# Shaping a nanobody against ribonuclease VapC

The target is ribonuclease VapC from a Gemmatimonadota bacterium, possibly a single domain of the protein. The site lies mostly on helices, with contributions from loops and a strand. Every structure described here, and every gain, loss or unchanged result, is computed rather than measured.

Target sequence: MPAPLFVDTSAWVALVHARDQRHDRARRTWSALTRARREVVTTSFILAECHGLLARRLGVEAGVVFLDAFATARDRRIVWVDEDVTNAAVDRWLRRYRDRILSLTDAVSFEVMQREGLQDAFAFDEDFERVGFTVV

Starting nanobody: QVQLQESGGGLVQAGGSLRLSCAASGSGEIINFMGWYRQAPGKEREFVAGINLGLRTSYADSVKGRFTISRDNDTVYLQMNSLKPEDTAVYYCAAYTLDIDYDPPLKIYWGQGTQVTVSS

The two are predicted to dock like this:
Amino acid sequence: MPAPLFVDTSAWVALVHARDQRHDRARRTWSALTRARREVVTTSFILAECHGLLARRLGVEAGVVFLDAFATARDRRIVWVDEDVTNAAVDRWLRRYRDRILSLTDAVSFEVMQREGLQDAFAFDEDFERVGFTVV
Amino acid sequence: QVQLQESGGGLVQAGGSLRLSCAASGSGEIINFMGWYRQAPGKEREFVAGINLGLRTSYADSVKGRFTISRDNDTVYLQMNSLKPEDTAVYYCAAYTLDIDYDPPLKIYWGQGTQVTVSS
């Protein structure tokens, strides 16, 4: 079975929001990945970001519907971020990468990916490649 | 494509009750959220009440304690008690679907509306 795919905020928003500039590209990438039957992994911090963006762009109910759809999907795993992962993300990623401003959400994503041995990310954020992950 | 059929509107005296229903049919899409919105003359459409697949409900402050939303599969009901003239509006059923495998993945379907008129 292929390794799980990590999915970033930028990819979720591009997939869900039909008028996102990256929507068609995101749709094509998603179709190719789902044919491989890959488990999808994301984090609770990413869900919070997605909710905020979708609610502002598409209305309050769209943001909540996004969260509800995750609660019922069987092919998507949520890593619920705790204090240990957060502290490690700050130390390993935020304190070490000084050539650009990483968000805490990105740092947590990198920490989760490292801990779970995930190499592939579905993202439109160049920071994933910069820190050594493969962007699909 | 989801099609919404509303019923139950009408004329009622202040303090009275009405029960609206909305049945969704059509495509095999999972309907993640169903709800009611209303639009009074000269005003913007506003949220009234909603319910998701997990039967979690939400209500506008103006209707809390008077209106109750419920759901049976893809049919949603709005029990409206203690009606006030300010509740007079066209009531619209809405259904939200989100499936990343569809294009577009997020869709909002609207009913044609049912008139509720509350006389004093």

Residues are numbered sequentially along each chain, not by an antibody scheme, and CDR1, CDR2 and CDR3 are the nanobody's variable loops. Each variant makes one change to the incumbent, the best nanobody so far. The starting design has no reliable placement on the target.

## 1. What does glycine in place of Phe33 do?

This CDR1 change is predicted to impair binding. Glycine removes the side chain and may loosen the loop, but neither design is placed reliably enough for contacts to explain the result.

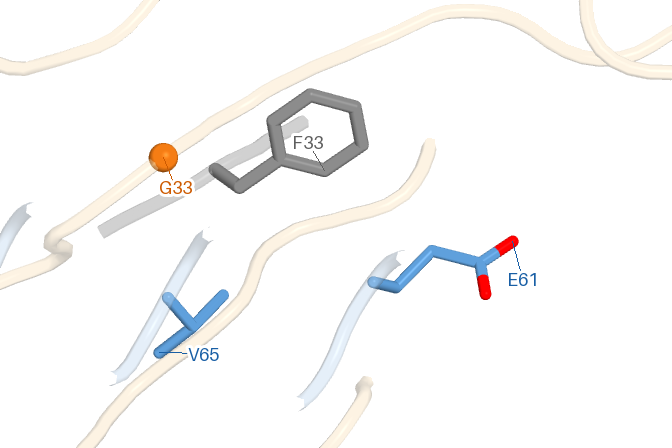
Glycine in place of Phe33, with the old residue in gray, the new in orange and target Glu61 and Val65 in blue. Dashes in these pictures mark polar contacts in a single prediction; a bond that most other predictions lack is treated as absent in the text.

## 2. How does tryptophan in place of Asp101 fare?

Binding is predicted to suffer. A bulky aromatic group replaces a small acid in CDR3, but with both placements uncertain, the cause is unclear.

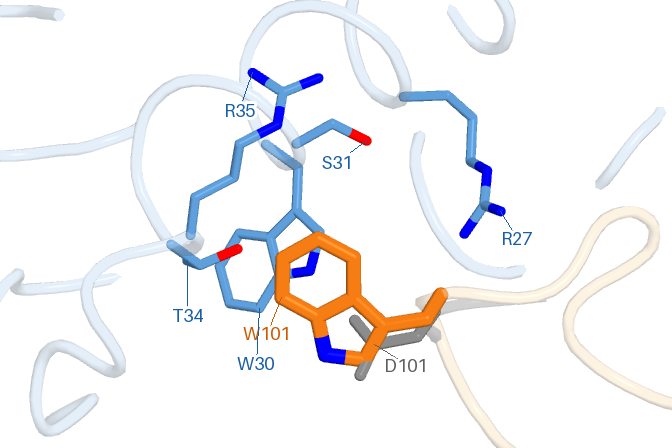
Tryptophan in place of Asp101, with target Arg27, Trp30 and Thr34.

## 3. What about leucine in place of Phe33?

Leucine is predicted to improve binding, and this variant becomes the incumbent. The nanobody now has a credible placement, with Leu33 against target Glu61 and Val65. Its nonpolar side chain plausibly suits the valine and the carbon stem of the glutamate.

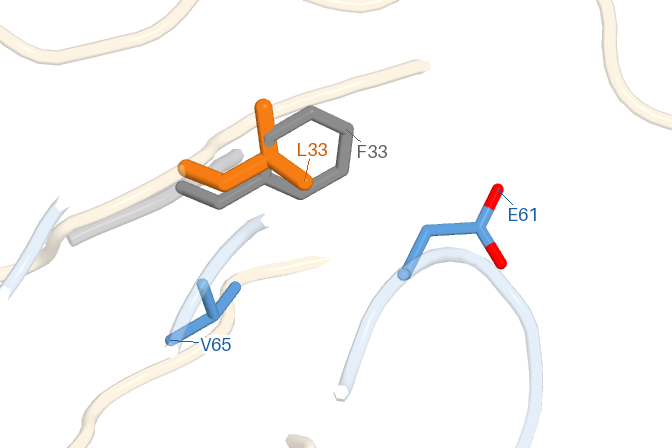
Leucine in place of Phe33, with target Glu61 and Val65.

## 4. What follows from aspartate in place of Ile100?

The change is predicted to impair binding severely. In CDR3, Ile100 rests on target Trp30 while its backbone hydrogen-bonds to target Arg27. With aspartate the placement becomes uncertain, probably because a charge is costly to bury against the tryptophan ring.

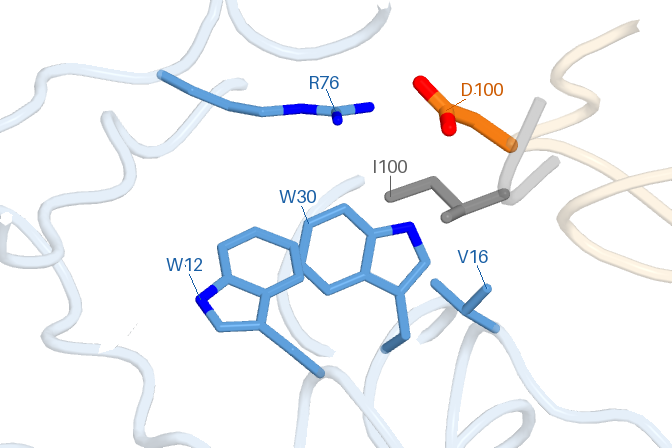
Aspartate in place of Ile100, overlaid on the earlier pose, with target Trp12, Val16, Trp30 and Arg76.

## 5. How does methionine in place of Ile100 compare?

Predicted binding is about the same, so isoleucine stays. Methionine keeps the contacts with target Trp30 and Arg27 and also reaches target Leu15 and Val16. Binder Asp101, however, loses its backbone hydrogen bond to that arginine, and the wider packing brings no net gain.

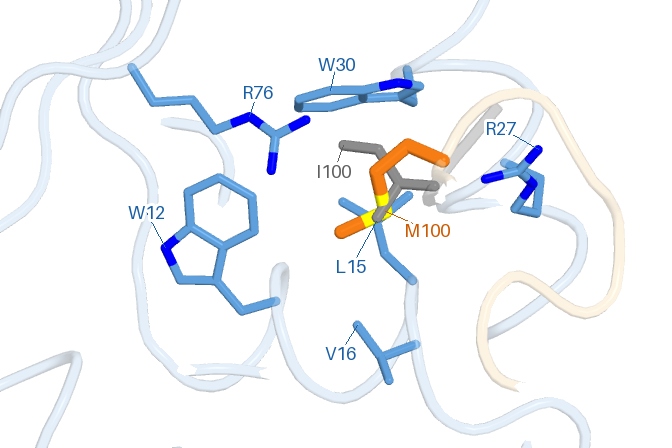
Methionine in place of Ile100, with target Leu15, Val16, Arg27 and Trp30.

## 6. What does tyrosine in place of Leu33 do?

It leaves predicted binding essentially unchanged, and leucine is retained. Both side chains lie against target Glu61 and Val65, so a ring can apparently fit here. Elsewhere, binder Asp101 gains a hydrogen bond to target Trp30, while binder Leu106 loses touch with target Val65.

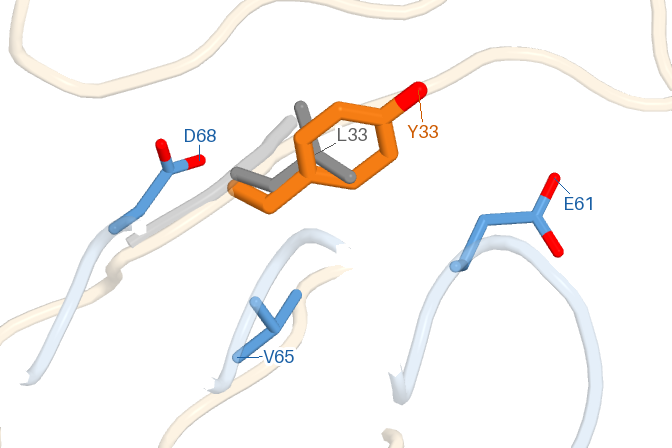
Tyrosine in place of Leu33, with target Glu61, Val65 and Asp68.

## 7. What happens with leucine in place of Ile100?

Binding is predicted to improve, and Leu100 joins Leu33 in the incumbent. Leucine retains the contacts with target Trp30 and Arg27 and adds target Trp12 and Leu15, though binder Asp101 loses its backbone bond to the arginine. Since methionine also widens the packing without a gain, leucine's particular shape may be what suits this nonpolar patch.

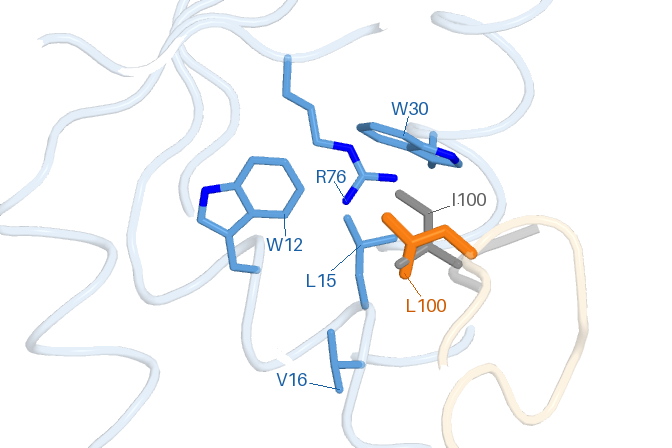
Leucine in place of Ile100, with target Trp12, Leu15 and Trp30.

## 8. How does proline in place of Leu98 fare?

Proline is predicted to impair binding greatly. Leu98, in CDR3, nestles among target Val16, Val65, Phe66 and Ala69, whereas the variant has no dependable placement. Proline both shortens the side chain's reach and constrains the backbone, and either could be responsible.

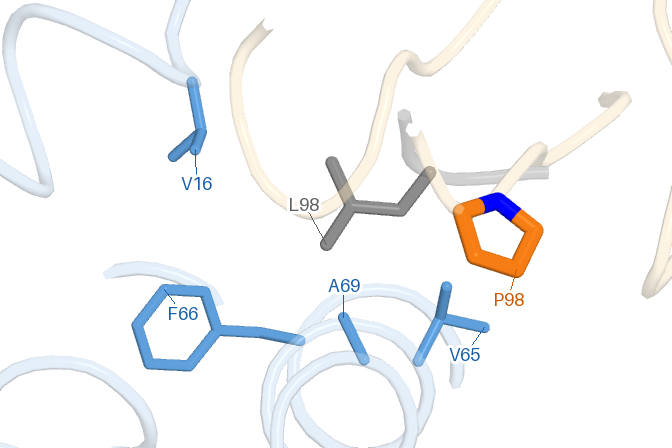
Proline in place of Leu98, with target Val16, Val65, Phe66 and Ala69.

## 9. What about aspartate in place of Leu98?

A large loss of binding is predicted, and the complex is again poorly defined. Aspartate branches like leucine and lacks proline's constraint, which suggests that this hydrophobic part of the target needs a nonpolar partner.

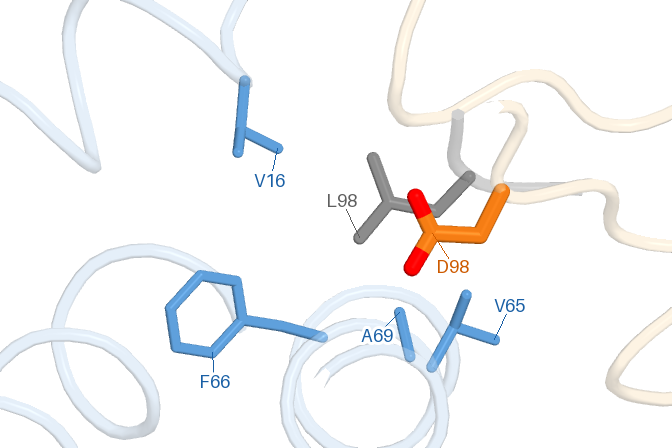
Aspartate in place of Leu98, overlaid on the earlier pose, with target Val16, Val65, Phe66 and Ala69.

## 10. What does arginine in place of Asp101 do?

Arginine is predicted to improve binding and is carried forward. Old and new residues alike only graze target Arg27, so direct contacts do not explain why reversing the charge helps.

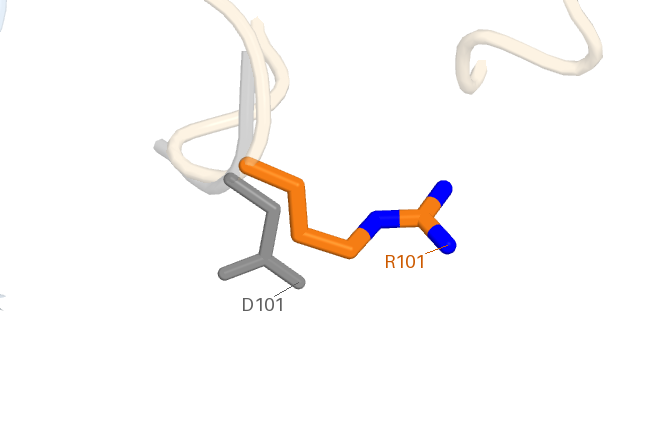
Arginine in place of Asp101, with no target residue near enough to be drawn.

## 11. How does valine in place of Leu53 compare?

The predicted effect is neutral, and the incumbent stands. Either side chain at this CDR2 position leans on target Thr72, so the contact seems to tolerate a shorter nonpolar group.

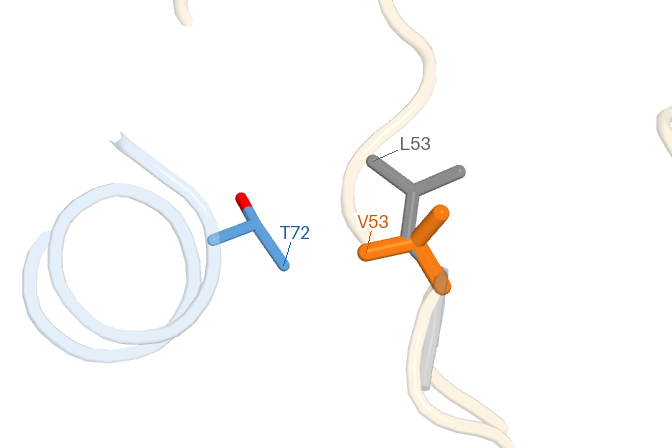
Valine in place of Leu53, with target Thr72.

## 12. What follows from aspartate in place of Tyr96?

This change is predicted to impair binding sharply. Tyr96, in CDR3, lies across target Glu61 and Val65, and the variant cannot be placed with confidence. Aspartate gives up the ring's broad surface and may also repel the glutamate.

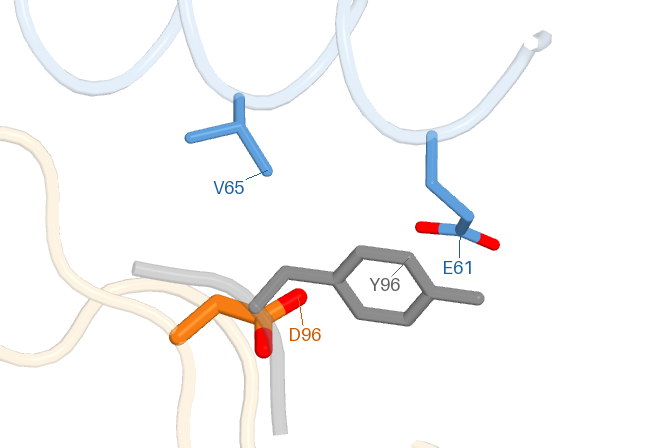
Aspartate in place of Tyr96, with target Glu61 and Val65.

## 13. What happens with glutamate in place of Leu106?

Predicted binding falls steeply. Leu106, also in CDR3, sits against target Val16 and Ala62, and no convincing arrangement emerges with glutamate. Those nonpolar side chains presumably offer a charged group nothing in return for the water it must shed.

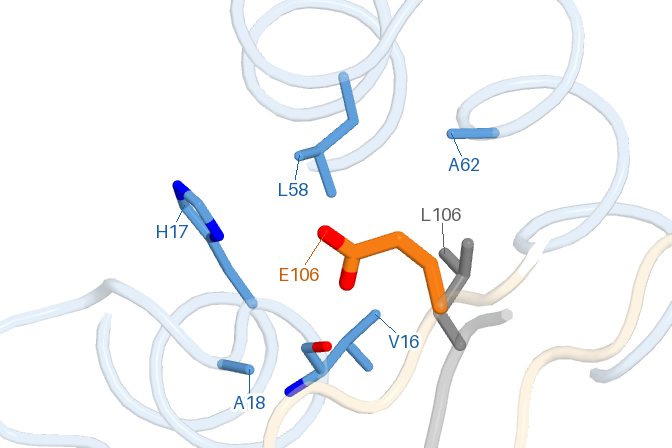
Glutamate in place of Leu106, overlaid on the earlier pose, with target Val16, Leu58 and Ala62.

## 14. How does alanine in place of Leu106 fare?

Alanine too is predicted to impair binding severely, and the placement is again uncertain. Avoiding charge is therefore not enough: the position probably needs leucine's bulk to reach target Val16 and Ala62.

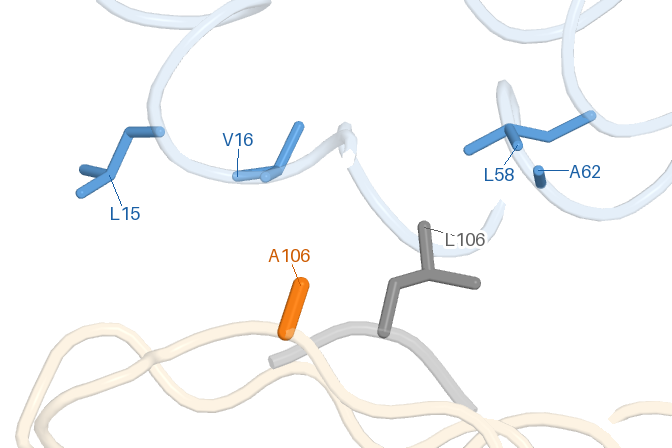
Alanine in place of Leu106, with target Leu15, Val16, Leu58 and Ala62.

## 15. What about isoleucine in place of Tyr96?

The variant is predicted to bind far more weakly. Isoleucine still touches target Val65 but loses the tyrosine's contact with target Glu61. Nonpolar character alone seems insufficient, and the ring's length or flat face may be what matters.

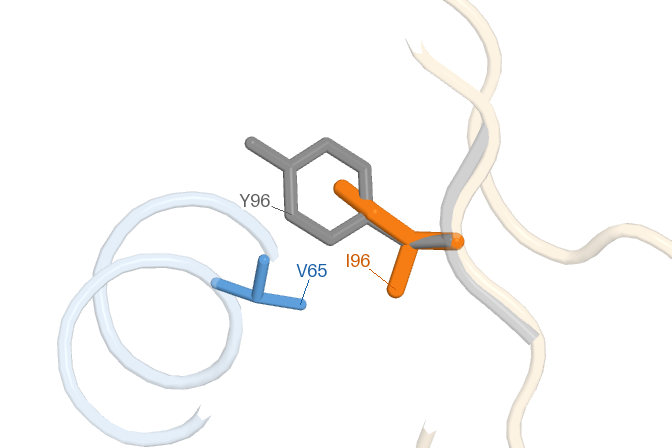
Isoleucine in place of Tyr96, with the old binder overlaid on the new pose beside target Val65.

## 16. What does aspartate in place of Leu100 do?

It is predicted to impair binding heavily. In the incumbent, Leu100 meets target Leu15 and Trp30, with a backbone hydrogen bond to target Arg27. As when it replaces isoleucine, aspartate leaves no trustworthy placement, suggesting that nearby target arginines cannot make up for lost nonpolar packing.

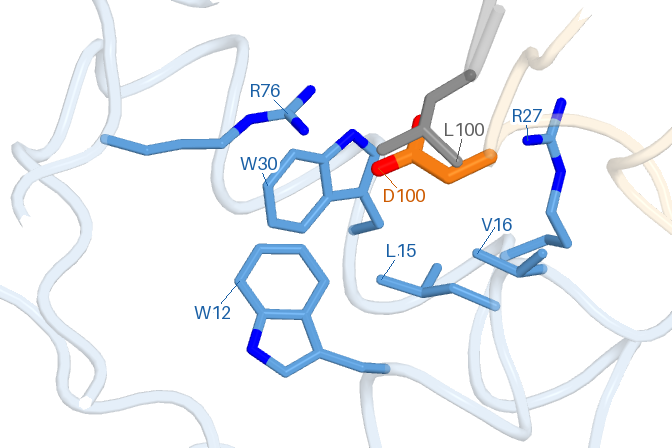
Aspartate in place of Leu100, overlaid on the earlier pose, with target Leu15, Arg27, Trp30 and Arg76.

## 17. How does lysine in place of Asn52 compare?

Lysine is predicted to impair binding, so asparagine remains. Asn52, in CDR2, rests against target Asp68 and hydrogen-bonds to it. Lysine keeps the packing and forms a salt bridge instead, which may not repay the cost of ordering and partly dehydrating a long, charged side chain.

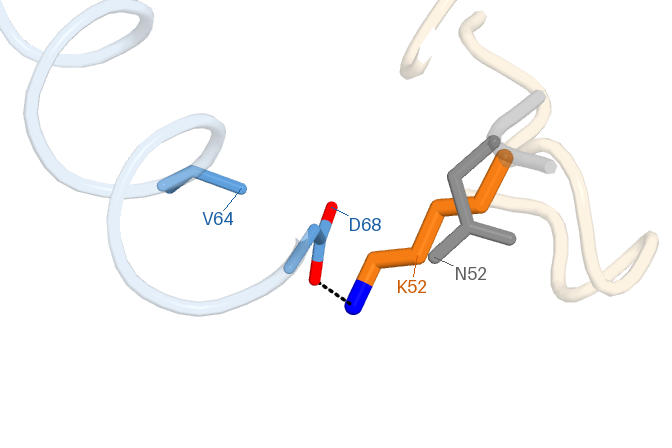
Lysine in place of Asn52, with target Val64 and Asp68.

## 18. What happens with threonine in place of Pro105?

Threonine is predicted to improve binding greatly, giving a new incumbent. Pro105, in CDR3, touches target Val16 and His23. Threonine lies against target Ala18 and His23 and adds a hydrogen bond to the histidine.

The nanobody also shifts. Its Phe47, Tyr96 and Leu100 gain packing with target Glu61, Ala62 and Ala69, respectively. Binder Asn52 and Leu98 give up packing with target Asp68 and Val16, respectively, and binder Leu100 loses its backbone bond to target Arg27. The gain may reflect the new hydrogen bond, a loop free to settle differently without proline, or both.

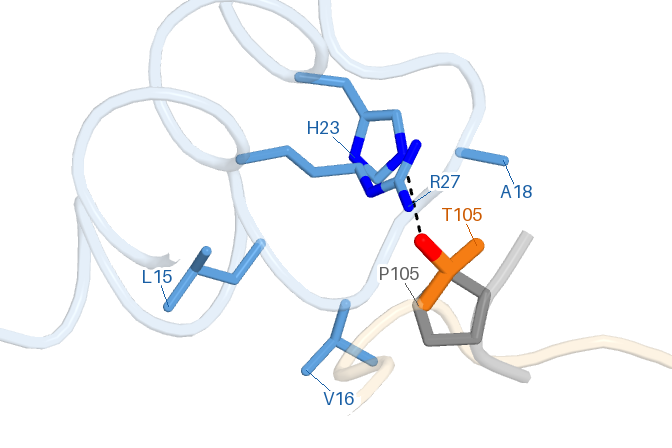
Threonine in place of Pro105, with target Val16, Ala18 and His23.

## The resulting design

The best design carries leucine in place of Phe33, leucine in place of Ile100, arginine in place of Asp101 and threonine in place of Pro105. It is predicted to bind far better than the start, with a confidently modelled interface.

Final nanobody: QVQLQESGGGLVQAGGSLRLSCAASGSGEIINLMGWYRQAPGKEREFVAGINLGLRTSYADSVKGRFTISRDNDTVYLQMNSLKPEDTAVYYCAAYTLDLRYDPTLKIYWGQGTQVTVSS

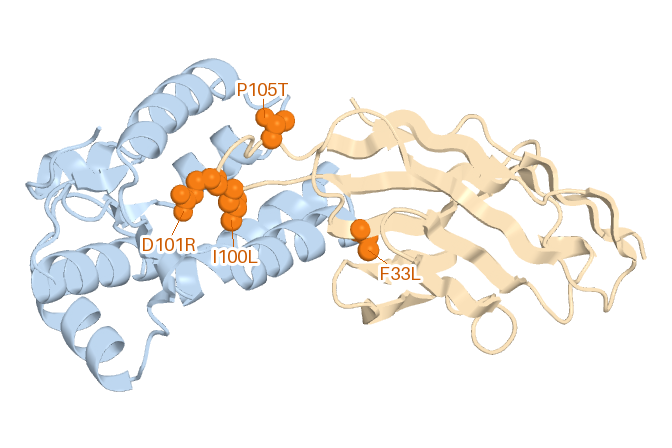
The final complex, with the target in pale blue, the binder in pale orange and side chains that differ from the start as orange spheres.

## What this target wants from a binder

The predictions favor a hydrophobic CDR3 core. Binder Leu98 covers target Val65, Phe66 and Ala69, while binder Leu106 meets target Val16, Ala62 and Val65. Leucine is also the best residue tried at binder position 100, where it ends up against target Ala69 and Phe70, its backbone hydrogen-bonded to target Trp30 and Arg76. Binder Tyr96 supplies a broad ring over target Glu61, Ala62 and Val65.

Around this core, they favor compact hydrogen-bonding side chains: binder Asn52 for target Asp68, and binder Thr105 for target His23. The final model also has salt bridges from binder Arg101 to target Asp75 and from binder Asp103 to target Arg27, although Arg101 sits near the like charge of target Arg37. Binder position 33 accepts leucine or tyrosine, and position 53 leucine or valine.

The predictions argue against acidic residues at binder positions 96, 98, 100 and 106, and against shrinking Tyr96 or Leu106. They also disfavor glycine or phenylalanine at 33, lysine at 52, tryptophan at 101 and proline at 98 or 105.